# Shaping a minibinder against a Mumia oxidoreductase

The starting design is a 78-residue, three-helix minibinder that lays its second helix across the target, a TIGR03667 family PPOX class F420-dependent oxidoreductase from Mumia. All structures and binding effects here are computed by a model, not measured.

Target: MGPSNPARSVPAPAPPLRSGKDVGGCRPGQGNTMTFDPTSLPSAVVDRLTAESVVWLTTVTADGEPTPTPVWFVWAQGEVWIRSQPGAAKLDHLAAGPHVALNLNSDYAGNEVVVLNGTGEVRDAMPDTVWDTYVAKYARQISGLDFTPDSFADSYSVPLCVTPTRMRHW

Starting design: MSEKEKLSKIEKIFEKMEKSADIKDKTIEELQDLLDILFGVMMMIESVEDEELKKEYMEVQNEYKKIVMKKIEEKKKQ

On helix 2, F39 and M43 cover a hydrophobic patch around target W72, while D33 forms a salt bridge with target R140. Helix 1 reaches the target's L145–F147 stretch through K9 and I13. Each candidate adds mutations to the best binder so far, called the template.

## Along the target's R140–F147 stretch

The first candidate carries D36N, I37N and V41Y. In the template, D36 rests against target Q141, I37 meets target G144, and V41 grazes target L145. These mutations yield a far looser predicted binder. Y41 settles against target L145, but both asparagines make only glancing contact, and D33 stops packing against target R140. A polar residue probably suits position 37 poorly.

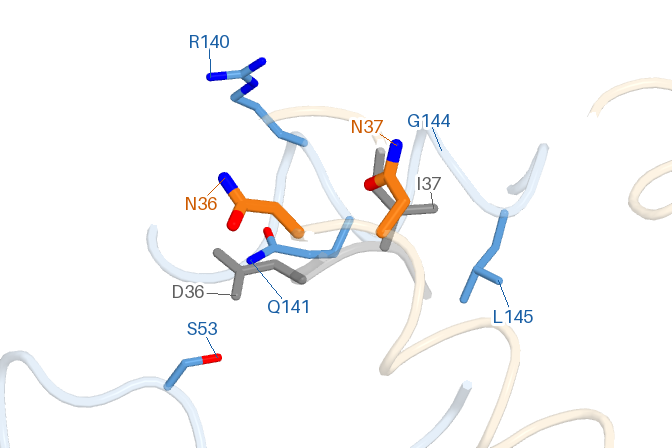
I37N and D36N near target R140, Q141 and G144, with old side chains gray, new ones orange and target residues blue. Each close-up shows one of several predicted models, with close polar atoms joined by dashes; the text counts only contacts that most of the models share.

Next come I13V, E29Q and M43S. I13 contacts target L145, E29 brushes target R140, and M43 lies against target W72 and Y156. The prediction: a worse binder. V13 and Q29 keep similar contacts, while S43 hydrogen-bonds to target Y156 but no longer reaches W72. That bond may not repay the lost methionine packing.

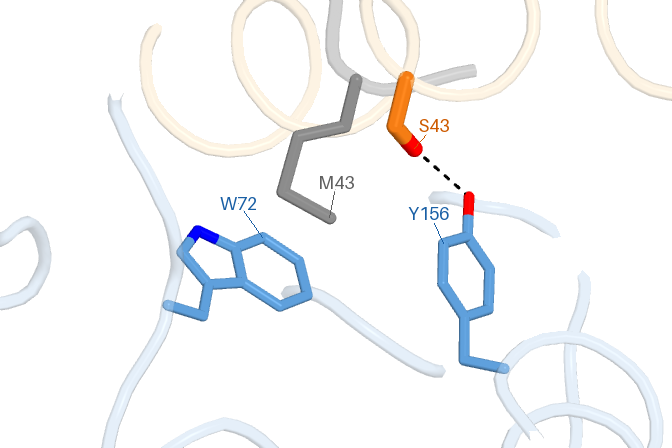
M43S beside target W72 and Y156.

K9L, D36A and M44Y replace a lysine that hydrogen-bonds to the backbone of target L145 and D146, an aspartate against target Q141, and a methionine against target F147. Computed binding is far weaker. The model cannot place this binder reliably, though leucine's inability to make lysine's hydrogen bonds is a plausible factor.

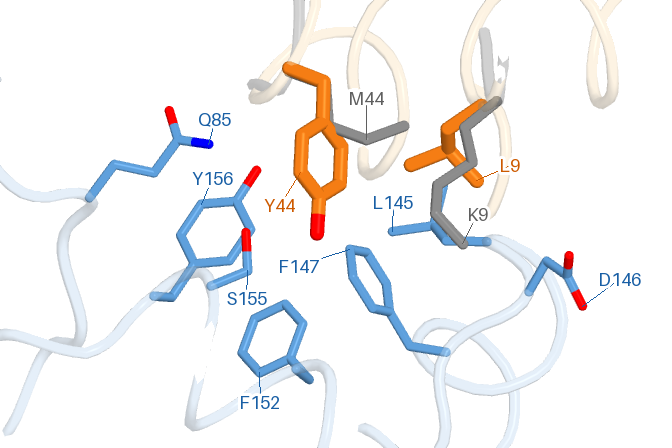
M44Y and K9L, overlaid on the template's pose, near target L145, D146 and F147.

K9R changes the same lysine, and L34I alters a residue without steady target contact. Once they are introduced, the binder is predicted to be neither tighter nor weaker, so the template stays. R9 keeps the backbone hydrogen bonds and the contact with target F147, suggesting that either long, positive side chain can serve.

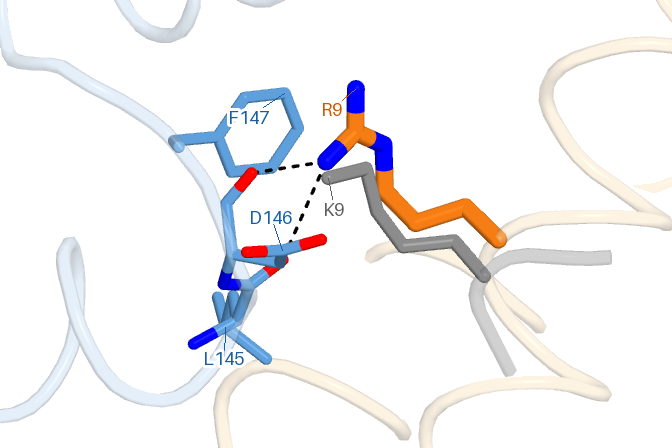
K9R beside target L145, D146 and F147.

D33N and I37G change the residues facing target R140 and G144, respectively. Where they are made, predicted affinity drops steeply, and no dependable pose emerges. Asparagine lacks the charge for a salt bridge, and glycine probably both sacrifices packing and loosens the helix.

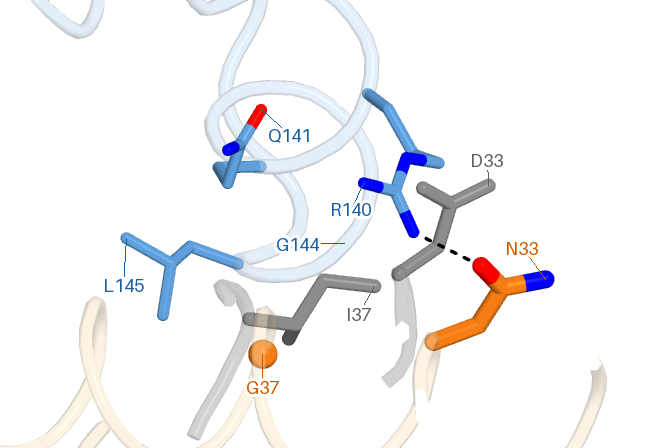
I37G and D33N near target R140, Q141 and G144.

M1F, K9I and E46W alter two residues that lean on target F147, plus a glutamate that skims target T69. This binder is expected to be far looser than the template. Its placement is uncertain, but isoleucine cannot supply K9's side-chain hydrogen bonds, which may contribute.

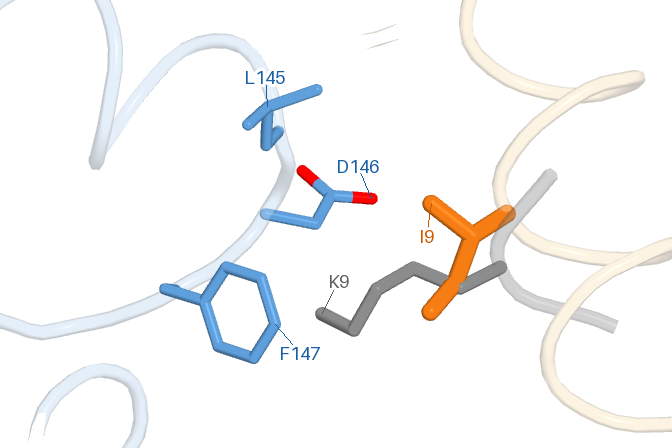
K9I beside target L145, D146 and F147.

## The hydrophobic patch around target W72

I37H, F39M and M43L span the middle of helix 2. I37 meets target G144, F39 covers target V54, P70, V71 and W72, and M43 touches target W72 and Y156. Applied together, they yield a far looser binder in the model, with no reliable pose. Positions 39 and 43 stay hydrophobic, so their shape, or the more polar H37, could be responsible.

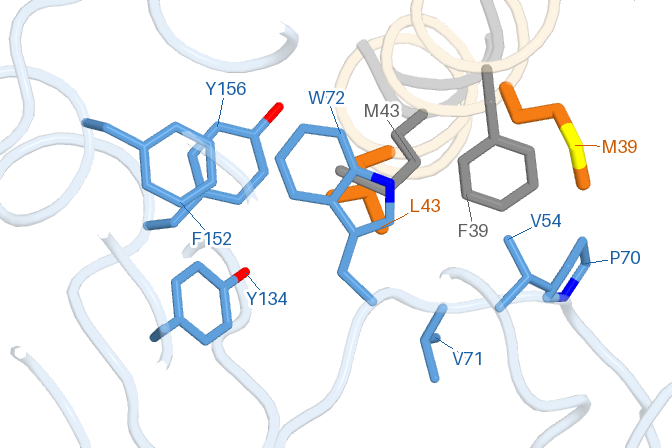
M43L and F39M among target V54, P70, W72 and Y156.

F39W, G40W and V41W put tryptophans at the patch-covering F39, at G40, which grazes target W72 and L145, and at V41, beside target L145. The computed result: a much worse binder. The model finds no convincing arrangement, perhaps because three large rings hold the helix off the surface.

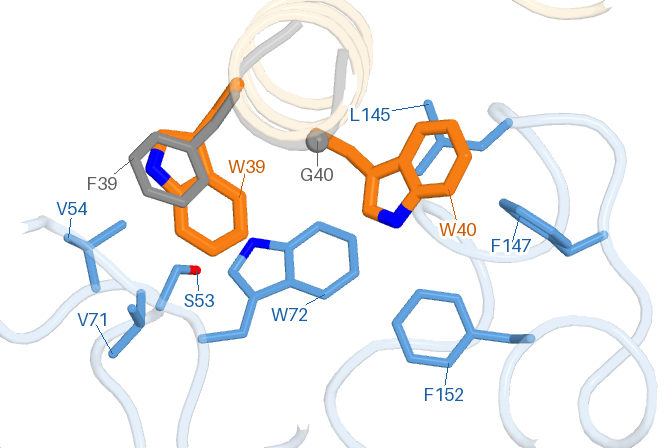
F39W and G40W, overlaid on the template's pose, near target V54, W72 and L145.

I13V, I37L and G40L change residues next to target L145, G144 and W72, respectively. The calculation gives far weaker binding and no trustworthy pose. The first two swaps are conservative, so suspicion falls on G40L, which adds bulk where the helix runs close to the target.

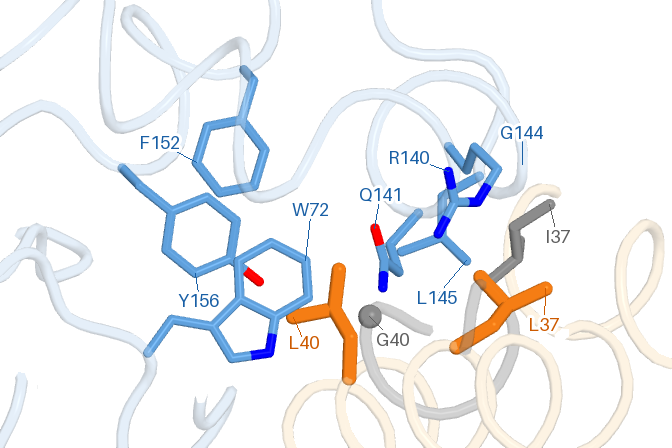
I37L and G40L near target W72, G144 and L145.

G40I and V41Q replace two residues that lightly touch target L145, with G40 also near target W72. With both in place, the design becomes a far weaker predicted binder, and its position is unresolved. Every larger residue tried at 40 accompanies a large loss, suggesting little room there, although none is tested alone.

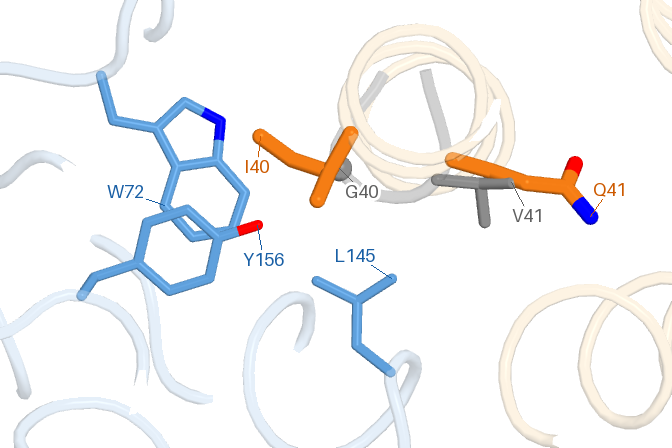
G40I and V41Q near target W72, L145 and Y156.

K9R returns with F39Y, changing the lysine that holds the target's backbone and the ring that covers its hydrophobic patch. Here, modelled affinity falls. R9 again preserves its contacts, but Y39 retains only target V54, losing P70, V71 and W72. Since K9R appears tolerated alongside L34I, the likelier cause is tyrosine's hydroxyl fitting poorly in a nonpolar site.

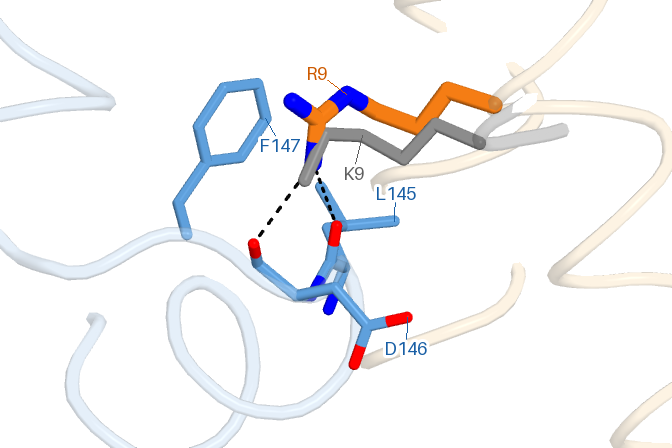
K9R with target L145, D146 and F147.

M1H, F39W and M44R replace that same ring and both methionines touching target F147. The model rates this binder far looser than the template and cannot settle on a pose. Tryptophan may be too large at 39, and arginine brings charge to a hydrophobic contact.

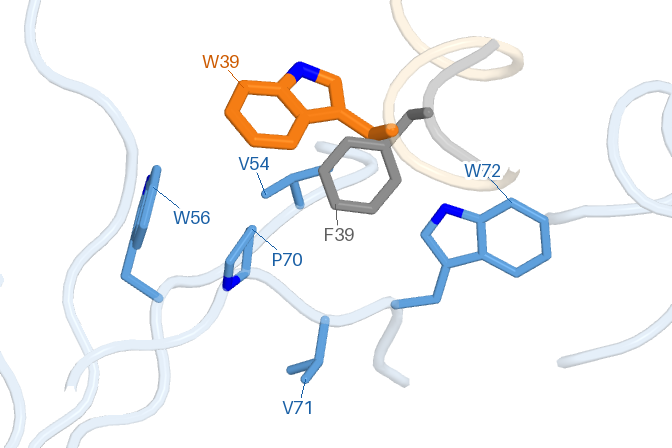
F39W among target V54, P70, V71 and W72.

F39I, M42I and E46D change the ring over the patch and two residues that just reach target P70 and T69, respectively. They yield a tighter predicted binder, which becomes the template. I39 keeps all of phenylalanine's partners, I42 now sits against target P70, and D46 brushes target G87 through K90. The binder's D36 also gains hydrogen bonds to target S53 and Q141, plus a backbone hydrogen bond with W72. Compact, branched side chains may let the helix seat better, though no single mutation can be credited.

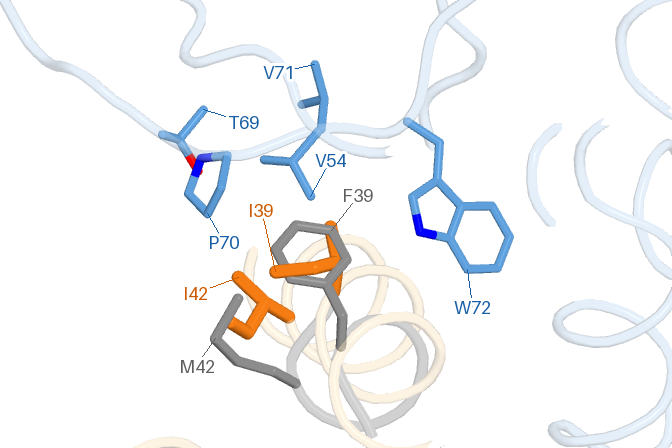
F39I and M42I near target V54, P70, V71 and W72.

## Behind the contact face

M17I, L34I and M58E change one residue on each helix, none in steady contact with the target. The prediction: a better binder, and the new template. The replacements also stay off the target. D33 regains its packing against target R140, lost in the previous candidate, and hydrogen-bonds to target Q141, while M44 leaves target F147. The effect is presumably indirect, perhaps through how the helices fit together.

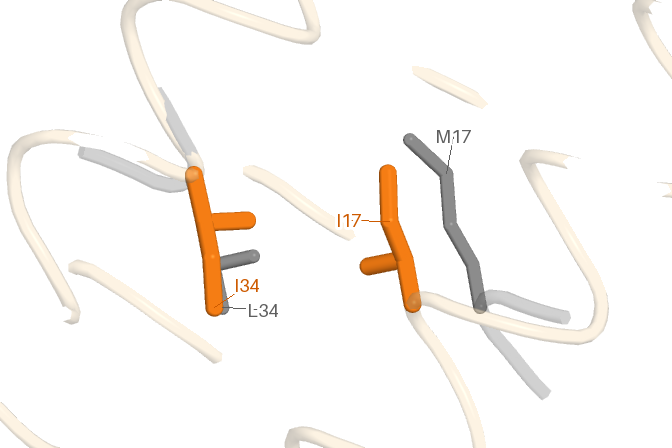
M17I and L34I, with no target residue close enough to draw.

I45L and K65A likewise alter residues with no lasting target contact. Computed binding is tighter, and both are carried forward. Neither new residue engages the target. Elsewhere, K6 gains a hydrogen bond to target Q85 and M44 returns to target F147, but K16, I39 and S47 lose contacts with target D146, V71 and A88, respectively. This mixed exchange does not clearly explain the gain.

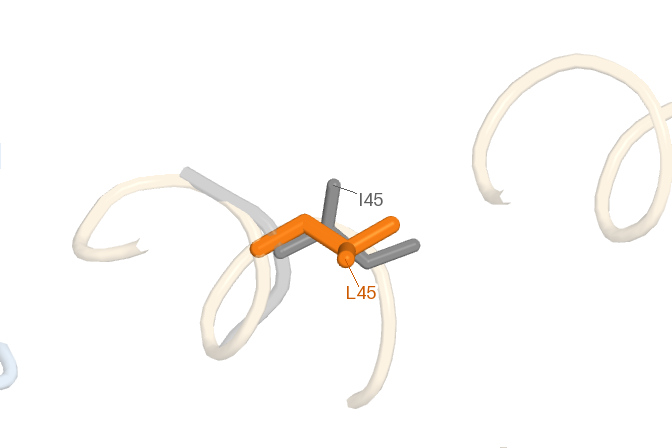
I45L, with no target residue close enough to draw.

## The contact face of helix 2

D33Q, I37G and M43Q replace the salt bridge partner of target R140, an isoleucine against target Q141, G144 and L145, and a methionine against target V71, W72 and Y156. Once they are introduced, the design becomes a far weaker predicted binder with no reliable placement. Removing a charge pair and two hydrophobic contacts together probably costs too much.

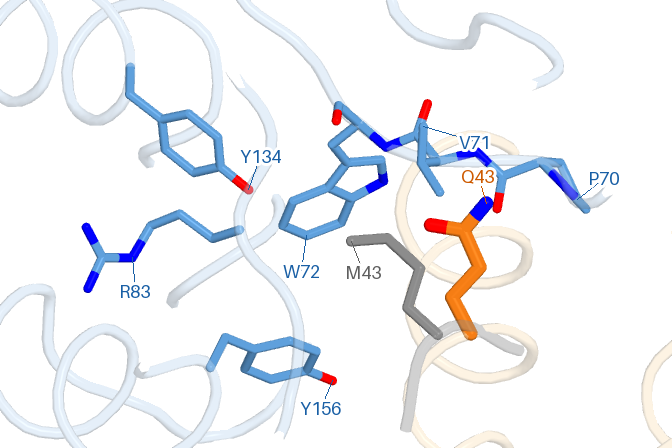
M43Q, overlaid on the template's pose, near target V71, W72 and Y156.

## The whole interface

The best design carries M17I, L34I, F39I, M42I, I45L, E46D, M58E and K65A. It is predicted to bind far better than the start, with a confidently modelled interface.

Final design: MSEKEKLSKIEKIFEKIEKSADIKDKTIEELQDILDILIGVIMMLDSVEDEELKKEYEEVQNEYAKIVMKKIEEKKKQ

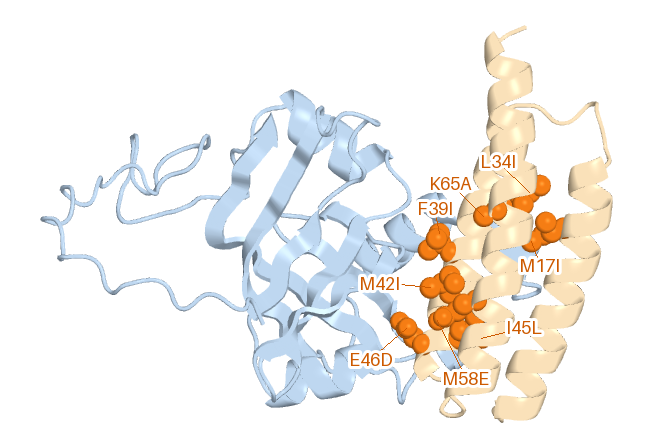
The final complex, with the target pale blue, the binder pale orange and side chains that differ from the start as orange spheres.

The predictions favor a close-fitting hydrophobic helix across the target's W72 patch: isoleucine at binder positions 37, 39 and 42, methionine at 43 and 44, and glycine at 40. Polar contacts frame it, with D33 and D46 pairing with target R140 and K90, and D36 hydrogen-bonding to target S53 and Q141. At position 9, lysine or arginine can hold the backbone of target L145 and D146.

Because mutations are tested in groups, the cautions are inferences. The predictions disfavor bulk at 40, tyrosine or tryptophan at 39, glycine at 37, polar residues at 37 or 43, nonpolar residues at 9, and loss of the negative charge at 33 or 36.